# Designing a nanobody against a RovC-like DNA binding domain

The target is the T6SS transcription factor RovC-like DNA binding domain-containing protein from Sphingomonadaceae.

Target sequence: MMSGKHFEDRAPDPPQLTVYDEEHLADYLRLLDADDDGTDWRDIAVRIFGIDPAAEPERAQEMHASHLARARWMTEVGYAWLLGPLATKQR

Starting nanobody, numbered sequentially along the chain: QVQLVESGGGSVQAGGSLRLSCAASGYTNLIDRMGWFRQAPGKEREGVAALDTSDGTTYYADSVKGRFTVSLDNAKNTVYLQMNSLKPEDTALYYCAALLVLGGGGGAKLILIYWGQGTQVTVSA

The predicted pose of the binder on its target:
Amino acid sequence: MMSGKHFEDRAPDPPQLTVYDEEHLADYLRLLDADDDGTDWRDIAVRIFGIDPAAEPERAQEMHASHLARARWMTEVGYAWLLGPLATKQR
Amino acid sequence: QVQLVESGGGSVQAGGSLRLSCAASGYTNLIDRMGWFRQAPGKEREGVAALDTSDGTTYYADSVKGRFTVSLDNAKNTVYLQMNSLKPEDTALYYCAALLVLGGGGGAKLILIYWGQGTQVTVSA
């Protein structure tokens, strides 16, 4: 049973933000934090995606790898957009 | 979600002026920077001008400094690009963009960029 969130087997790959991405921003942040902490992708698959990597190893691996790649893409901004340093937060 | 609608594009002769508008809707209170990019045929998209929403600081590409002015009307969530002394090399599809930086509480942060559909500016010699 899904945890109330729907994950595609593969994260989107277009060069712009999608509606799917906007529905999963918190999950992308959790993925990045878990990856930085060195968490095993199998544990990530269970905790974030709700999929059993023992039962569906290829699906779980693809789901984790594609969503992590998408999250990493979202941490990048090209020099052309950053015409100067970003003002850092009041939030 | 943030939605951006551009207007004001058109054709002018060199030396002329145009004013582009971009109205933002949706999560507009979370926008950290708004600005304008352009893409001419056969070229990469390039930043033109931007404005930080927190303090009003503006940024310009060297190629447009002194000729273009970016401004924001907070009441209308609308950013403008006043383009004066236009040159044929300013011919391009101009896009409005909004940038948000979101963090969750850990160290990770996401850069969200929303784009308008673009408005054509054509400057004839």

Every structure and every effect on binding described here is a computed prediction, and none has been measured.

1. We begin with A108G+I111E, and the modelled interaction gets much weaker. Both positions are in the binder's CDR3. In the parent, A108 rests against target L32 and hydrogen-bonds through its backbone to D33. I111 lies against target T75 and V77, with a backbone bond to M74. The candidate cannot be placed reliably on the target. Both changes remove nonpolar surface, but we cannot yet divide the blame.

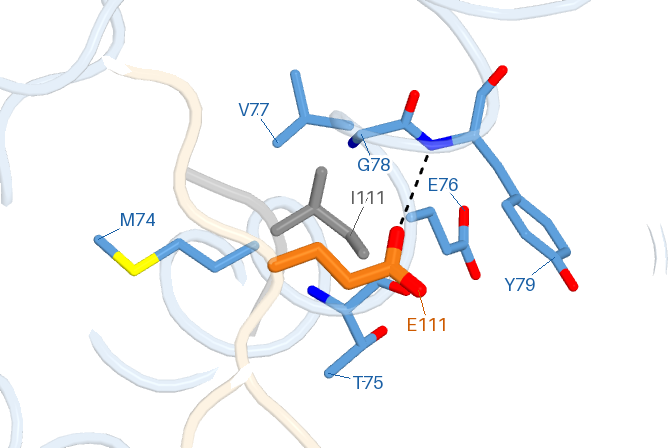
I111E near target M74, T75 and V77, with the old side chain in gray, the new one in orange and target residues in blue. Dashes in these pictures mark polar contacts in a single prediction; the description keeps to bonds found in a majority of the models.

2. With Y114R, the nanobody is predicted to bind much worse. The tyrosine, at the end of CDR3, covers target L17 and E22 and hydrogen-bonds to E22. Arginine forms a salt bridge with that glutamate but leaves L17, and binder L110 loses target Y28. A charge pair is apparently a poor substitute for the ring.

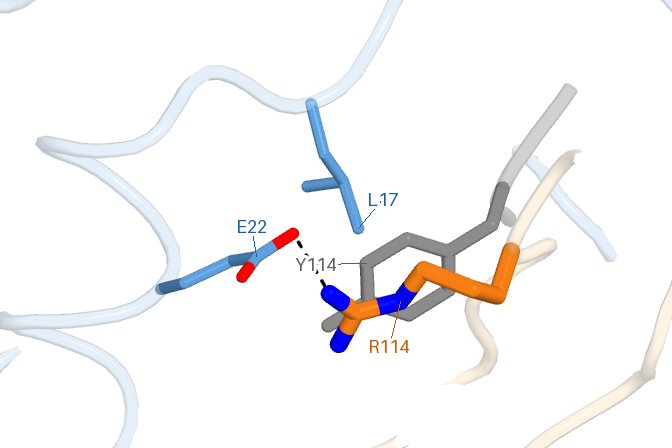
Y114R with target L17 and E22.

3. Next comes G103R+G105R, which makes the modelled interaction stronger. The new CDR3 arginines do little directly: R103 only grazes target L29, as the glycine did, and R105 just reaches target D33. Around them, binder G106 gains a backbone bond to D33, A108 settles against D33, and L99 reaches target L82, although I111 loses its bond to M74. Replacing glycines may restrain the loop, and positive charge may suit the acidic surface nearby. We cannot separate the two changes, and both pass into the new parent.

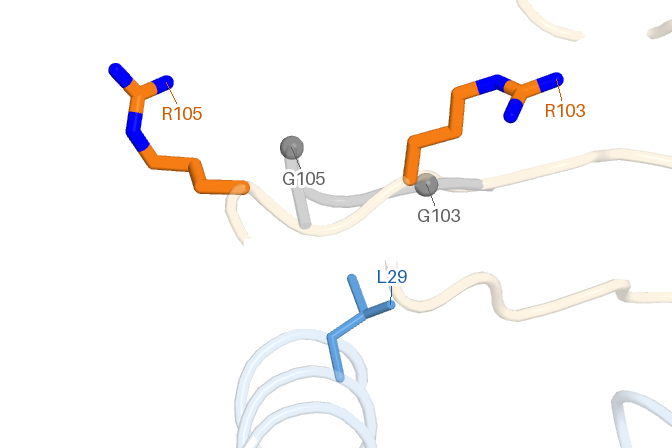
G103R+G105R with target L29.

4. Now take I111E alone: the candidate is predicted to bind worse. In this parent, the isoleucine lies along target T75, G78 and Y79. Glutamate keeps T75 and G78 and adds hydrogen bonds involving the backbone of M74 and G78, but it loses Y79. The binder also moves, breaking the backbone bond from its K109 to target T75. The extra hydrogen bonds do not seem to repay the loss of a hydrophobic fit.

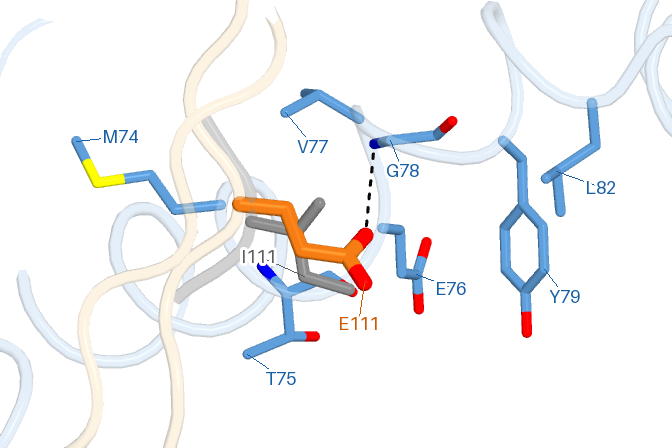
I111E with target M74, T75, G78 and Y79.

5. For L110T+Y114S, the modelled interaction is much weaker. Binder L110 normally sits in a hydrophobic pocket formed by target L25, Y28, L29, L32, A71 and M74, while Y114 covers target L17 and E22. With small polar residues at both positions, no dependable complex emerges. Either loss could be responsible.

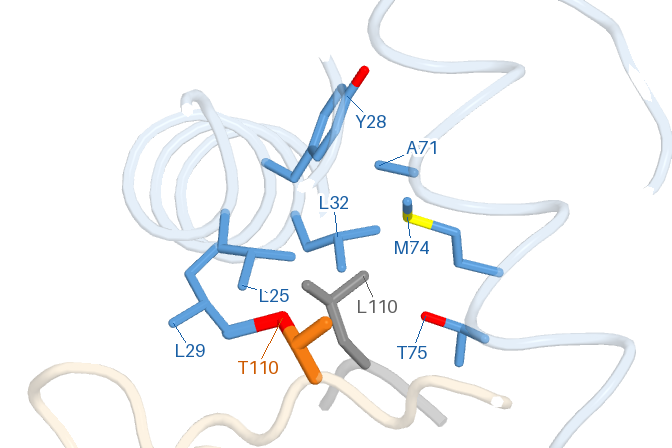
L110T at the target pocket of L25, Y28, L29, L32, A71 and M74.

6. G106N gives a nanobody that is predicted to bind worse. The glycine uses only its backbone to bond to target D33. Asparagine keeps that bond, leans against D33 and adds a hydrogen bond to target D37, so the contacts do not explain the result. Perhaps the loop needs a backbone shape that glycine adopts most easily.

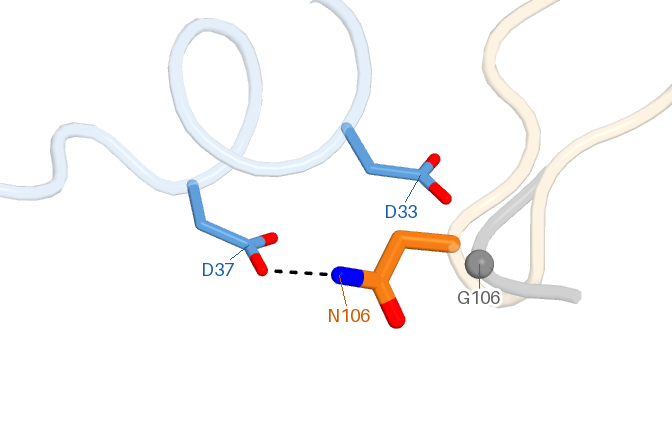
G106N with target D33 and D37.

7. When we make L110Y, the modelled interaction becomes much weaker. The leucine fills the pocket between the target helix carrying L25 to L32 and the one carrying A71 and M74. With tyrosine, the binder's position becomes uncertain. This single change points to a snug, nonpolar site that probably cannot accommodate a rigid ring tipped with a hydroxyl.

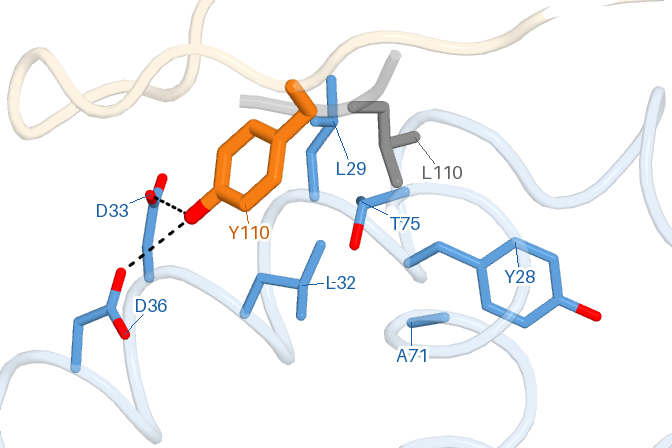
L110Y with target Y28, L29, L32, A71 and T75.

8. The candidate carrying L112E is predicted to bind much worse. Binder L112 touches a hydrophobic patch made of target L17, L25 and M74, and the glutamate version has no trustworthy placement. A carboxylate would be costly to bury here, and the nearby target E22 may repel it.

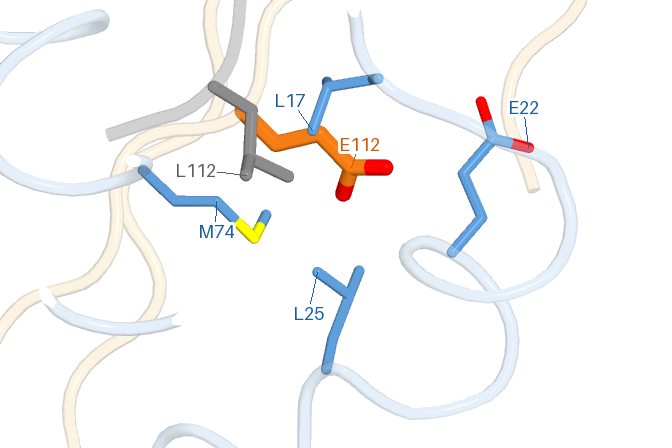
L112E with target L17, E22, L25 and M74.

9. Here is A108G by itself, and the modelled interaction gets weaker. Glycine preserves the backbone bond to target D33 but gives up the alanine's close fit against L32 and D33. Even a methyl group seems to matter, whether by covering that surface or by steadying a glycine-rich loop.

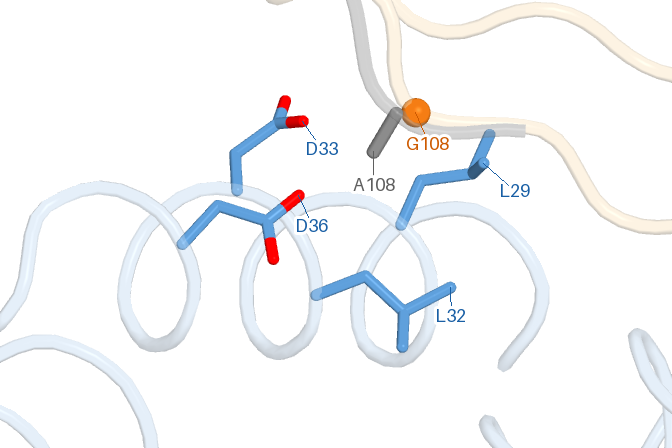
A108G with target L32 and D33.

10. G106T is predicted to bind worse than the parent. Threonine retains the glycine's backbone bond to target D33 and adds hydrogen bonds to D33 and D36, while binder R105 gains a salt bridge with target D37. However, binder A108 loses its hold on D33. Both side chains tried at 106 add polar contacts without a predicted benefit, which suggests that the loop's shape matters more.

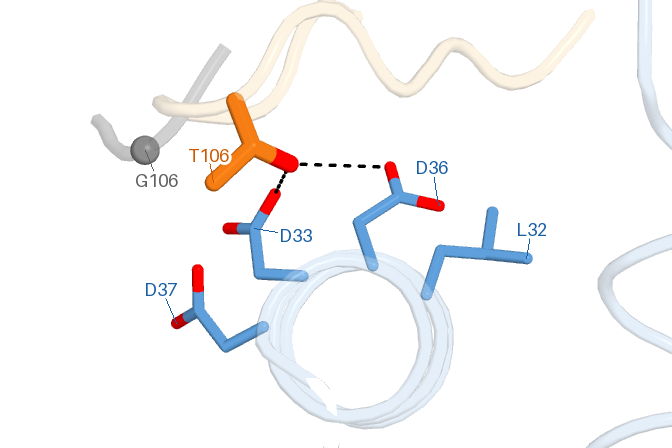
G106T with target D33, D36 and D37.

11. With R33Y+A108N, the modelled interaction stays about the same. In CDR1, tyrosine keeps the arginine's contact with target W81 but drops its hydrogen bonds to the backbone of W81 and L82. In CDR3, asparagine still touches target L32 and now hydrogen-bonds to D33 and D36. Elsewhere, binder L102 gains target L29 and I111 regains its bond to M74, while G106 and K109 lose their backbone bonds. Gains and losses may cancel, so we cannot call either change neutral on its own. We keep the parent.

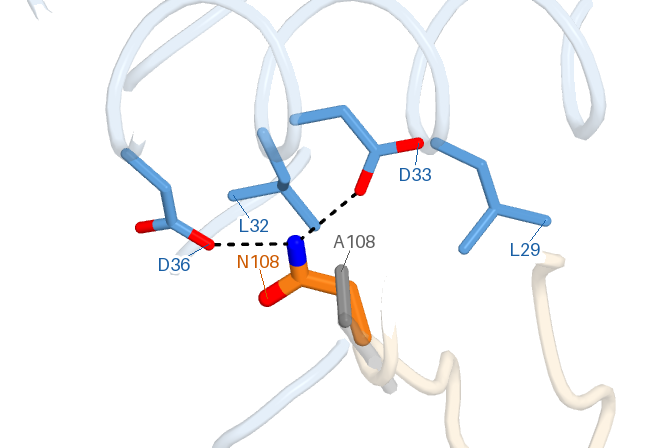
A108N with target L32, D33 and D36.

12. The pair L99Q+G104I leaves the modelled interaction much weaker. Binder L99, early in CDR3, lies against target W81 and L82, and glutamine keeps only W81. Isoleucine presses on target L29, which G104 merely brushed, but the backbone bonds from binder G106 and K109 disappear. A polar residue at a hydrophobic site and new bulk in the loop are both plausible causes.

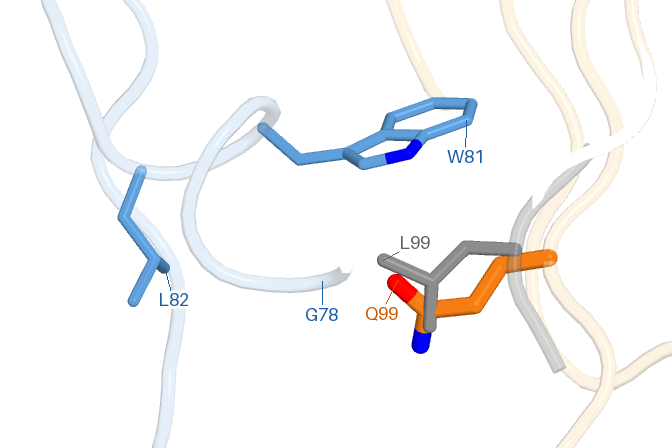
L99Q with target G78, W81 and L82.

13. G104L, on its own, is predicted to bind much worse. The glycine makes only glancing contact with target L29 and D33, yet with leucine there is no convincing bound arrangement. A residue can therefore matter while hardly touching the target. This one probably lets the loop turn where space is tight.

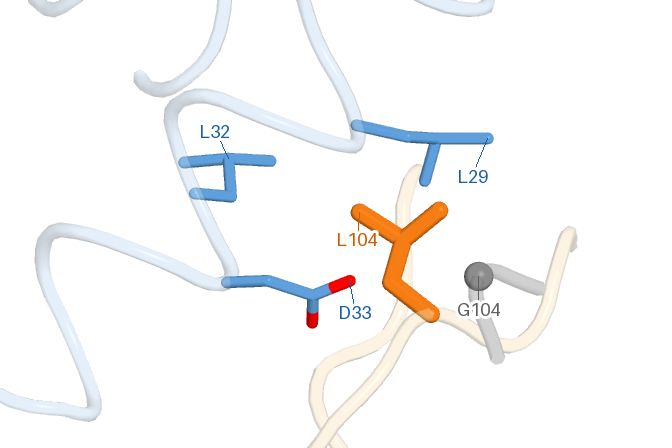
G104L laid onto the parent's pose, with target L29, L32 and D33.

14. We turn to Y59W+L112Y, where the modelled interaction is much weaker. In CDR2, the larger ring trades target L86 for P85. At 112, tyrosine keeps target L17 and L25, loses M74, and reaches E22 and the backbone of T18. Further off, binder K109 and I111 both lose target T75. The bulkier residue may be displacing CDR3, although the tryptophan could share the blame.

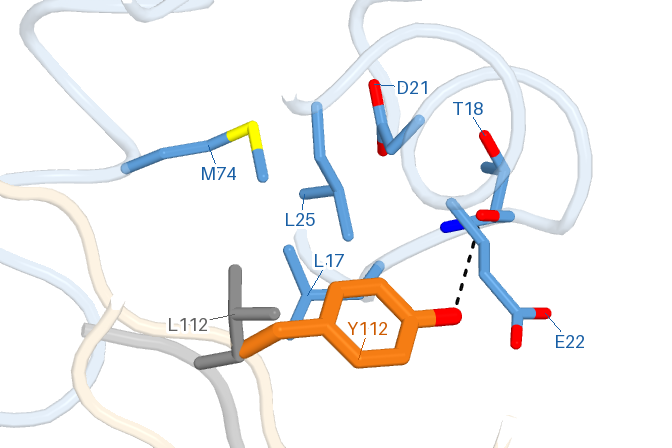
L112Y with target L17, T18, E22, L25 and M74.

15. G35E+L110A produces a candidate predicted to bind much worse. Alanine only skims target L29, M74 and T75, leaving the leucine's pocket largely empty. Glutamate at the end of CDR1 brings a charge close to target W81 and L82, where the glycine just grazed W81. The binder sits differently, and its R33 and A97 no longer lie against W81, though its W115 now does. Both hydrophobic sites are disturbed, so we cannot single out one change.

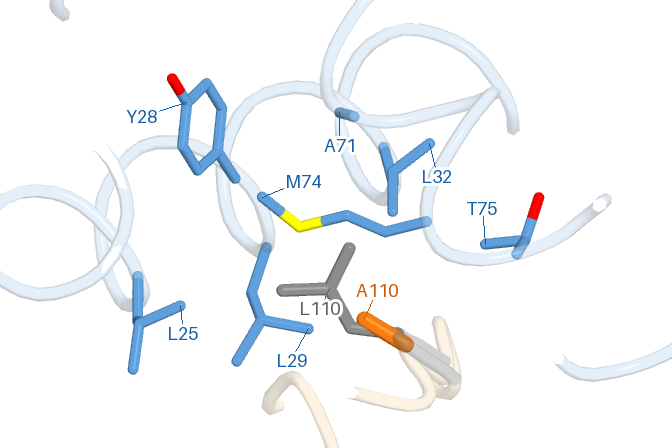
L110A with target L25, Y28, L29, L32 and M74.

16. Under A97G+I113F, the modelled interaction weakens. In the parent, these CDR3 residues both touch target W81, and I113 also covers V77 and G78. Glycine makes no consistent contact, and phenylalanine leaves that surface and only brushes target L17. The site seems to suit compact aliphatic side chains, though neither change is tested alone.

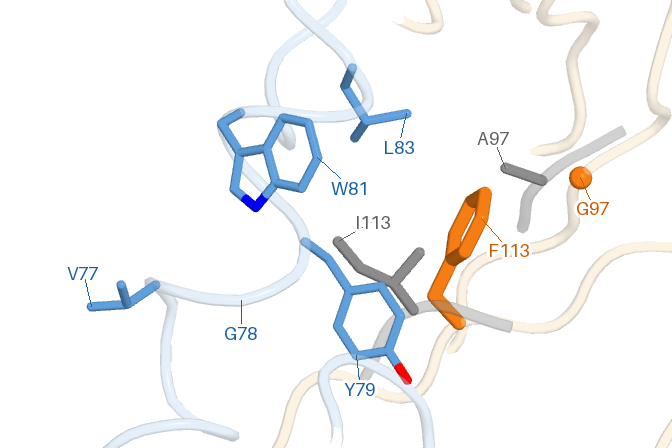
A97G+I113F with target V77, G78 and W81.

17. The nanobody with I111M+Y114K is predicted to bind worse. Methionine keeps target G78 and Y79 and makes backbone bonds to M74 and G78, but loses the isoleucine's contact with T75. Lysine, like arginine earlier, pairs with target E22 and gives up L17. Once again binder L110 loses target Y28, and this time A71 too. The pattern suggests that Y114 helps seat the loop, but the methionine may contribute to the result.

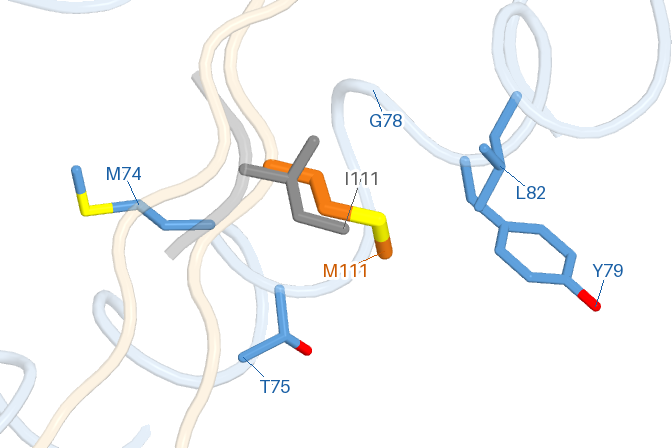
I111M with target M74, T75, G78 and Y79.

18. With L99F+G104N, we see a weaker modelled interaction. Phenylalanine touches target W81 and L82 as leucine did, but binder R33 and A97 no longer rest on W81, perhaps crowded out by the ring. Asparagine makes firmer contact than glycine with target L29 and D33 and hydrogen-bonds to D33, while binder G106 loses its own bond there. Each new residue appears to make its contacts at a neighbor's expense.

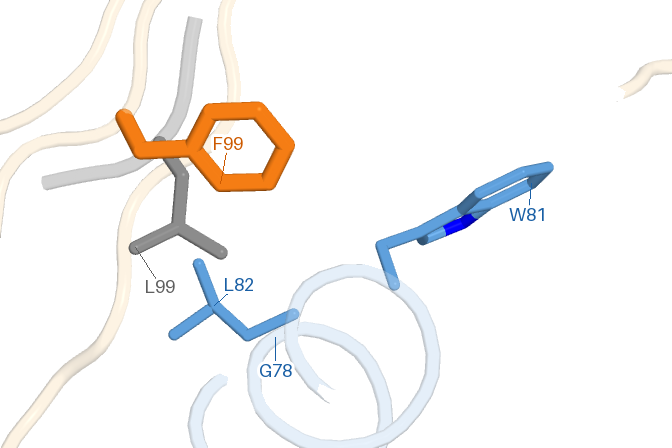
L99F with target G78, W81 and L82.

19. Now consider L112P: the candidate is predicted to bind better. Proline keeps target L17 but gives up L25 and M74, and binder Y114 loses its hydrogen bond to E22. In return, binder L99 reaches target G78, and G107 adds a backbone bond to D33. Proline is compact and nonpolar, unlike the glutamate and tyrosine tried here, and it restricts the backbone. It may hold CDR3 in a shape that fits the target. This candidate becomes the parent.

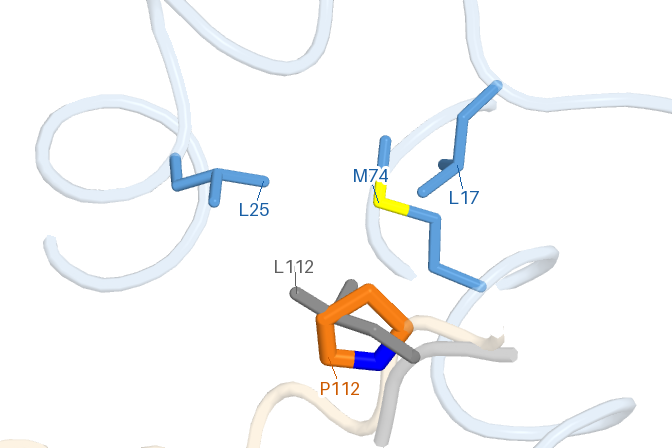
L112P with target L17, L25 and M74.

The best design overall carries G103R+G105R+L112P. It is predicted to bind much better than the starting nanobody, and its interface is modelled with confidence.

Final sequence: QVQLVESGGGSVQAGGSLRLSCAASGYTNLIDRMGWFRQAPGKEREGVAALDTSDGTTYYADSVKGRFTVSLDNAKNTVYLQMNSLKPEDTALYYCAALLVLRGRGGAKLIPIYWGQGTQVTVSA

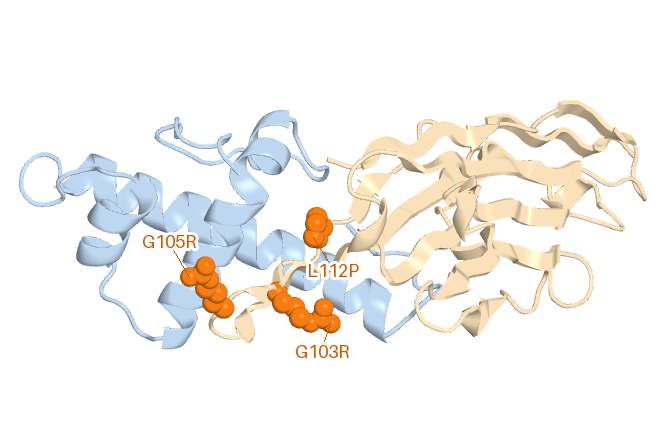
The final complex, with the target in pale blue, the binder in pale orange and the side chains that differ from the start as orange spheres.

So what does this target want from a binder? The predictions favor an interface carried mainly by CDR3, with leucine at 110 in the pocket formed by target L25, Y28, L32, A71 and M74. Along the helix from target T75 to L82, they favor aliphatic side chains at binder 97, 99, 111 and 113, with binder R33 and F37 helping to surround target W81. Binder Y59 covers target P85 and L86. Near target L17, the preference is for proline at 112 and for tyrosine at 114, which also lies against E22.

At target D33, the predictions favor hydrogen bonds from the backbone of binder residues 105 to 108. That goes with the arginine pair at 103 and 105, glycines at 104 and 106, and alanine over glycine at 108.

They argue against resizing the side chain at 110, putting negative charge at 111 or 112, replacing those glycines, or trading the ring at 114 for a salt bridge. Against this target, a new polar contact is not predicted to help when it costs hydrophobic fit or the loop's shape.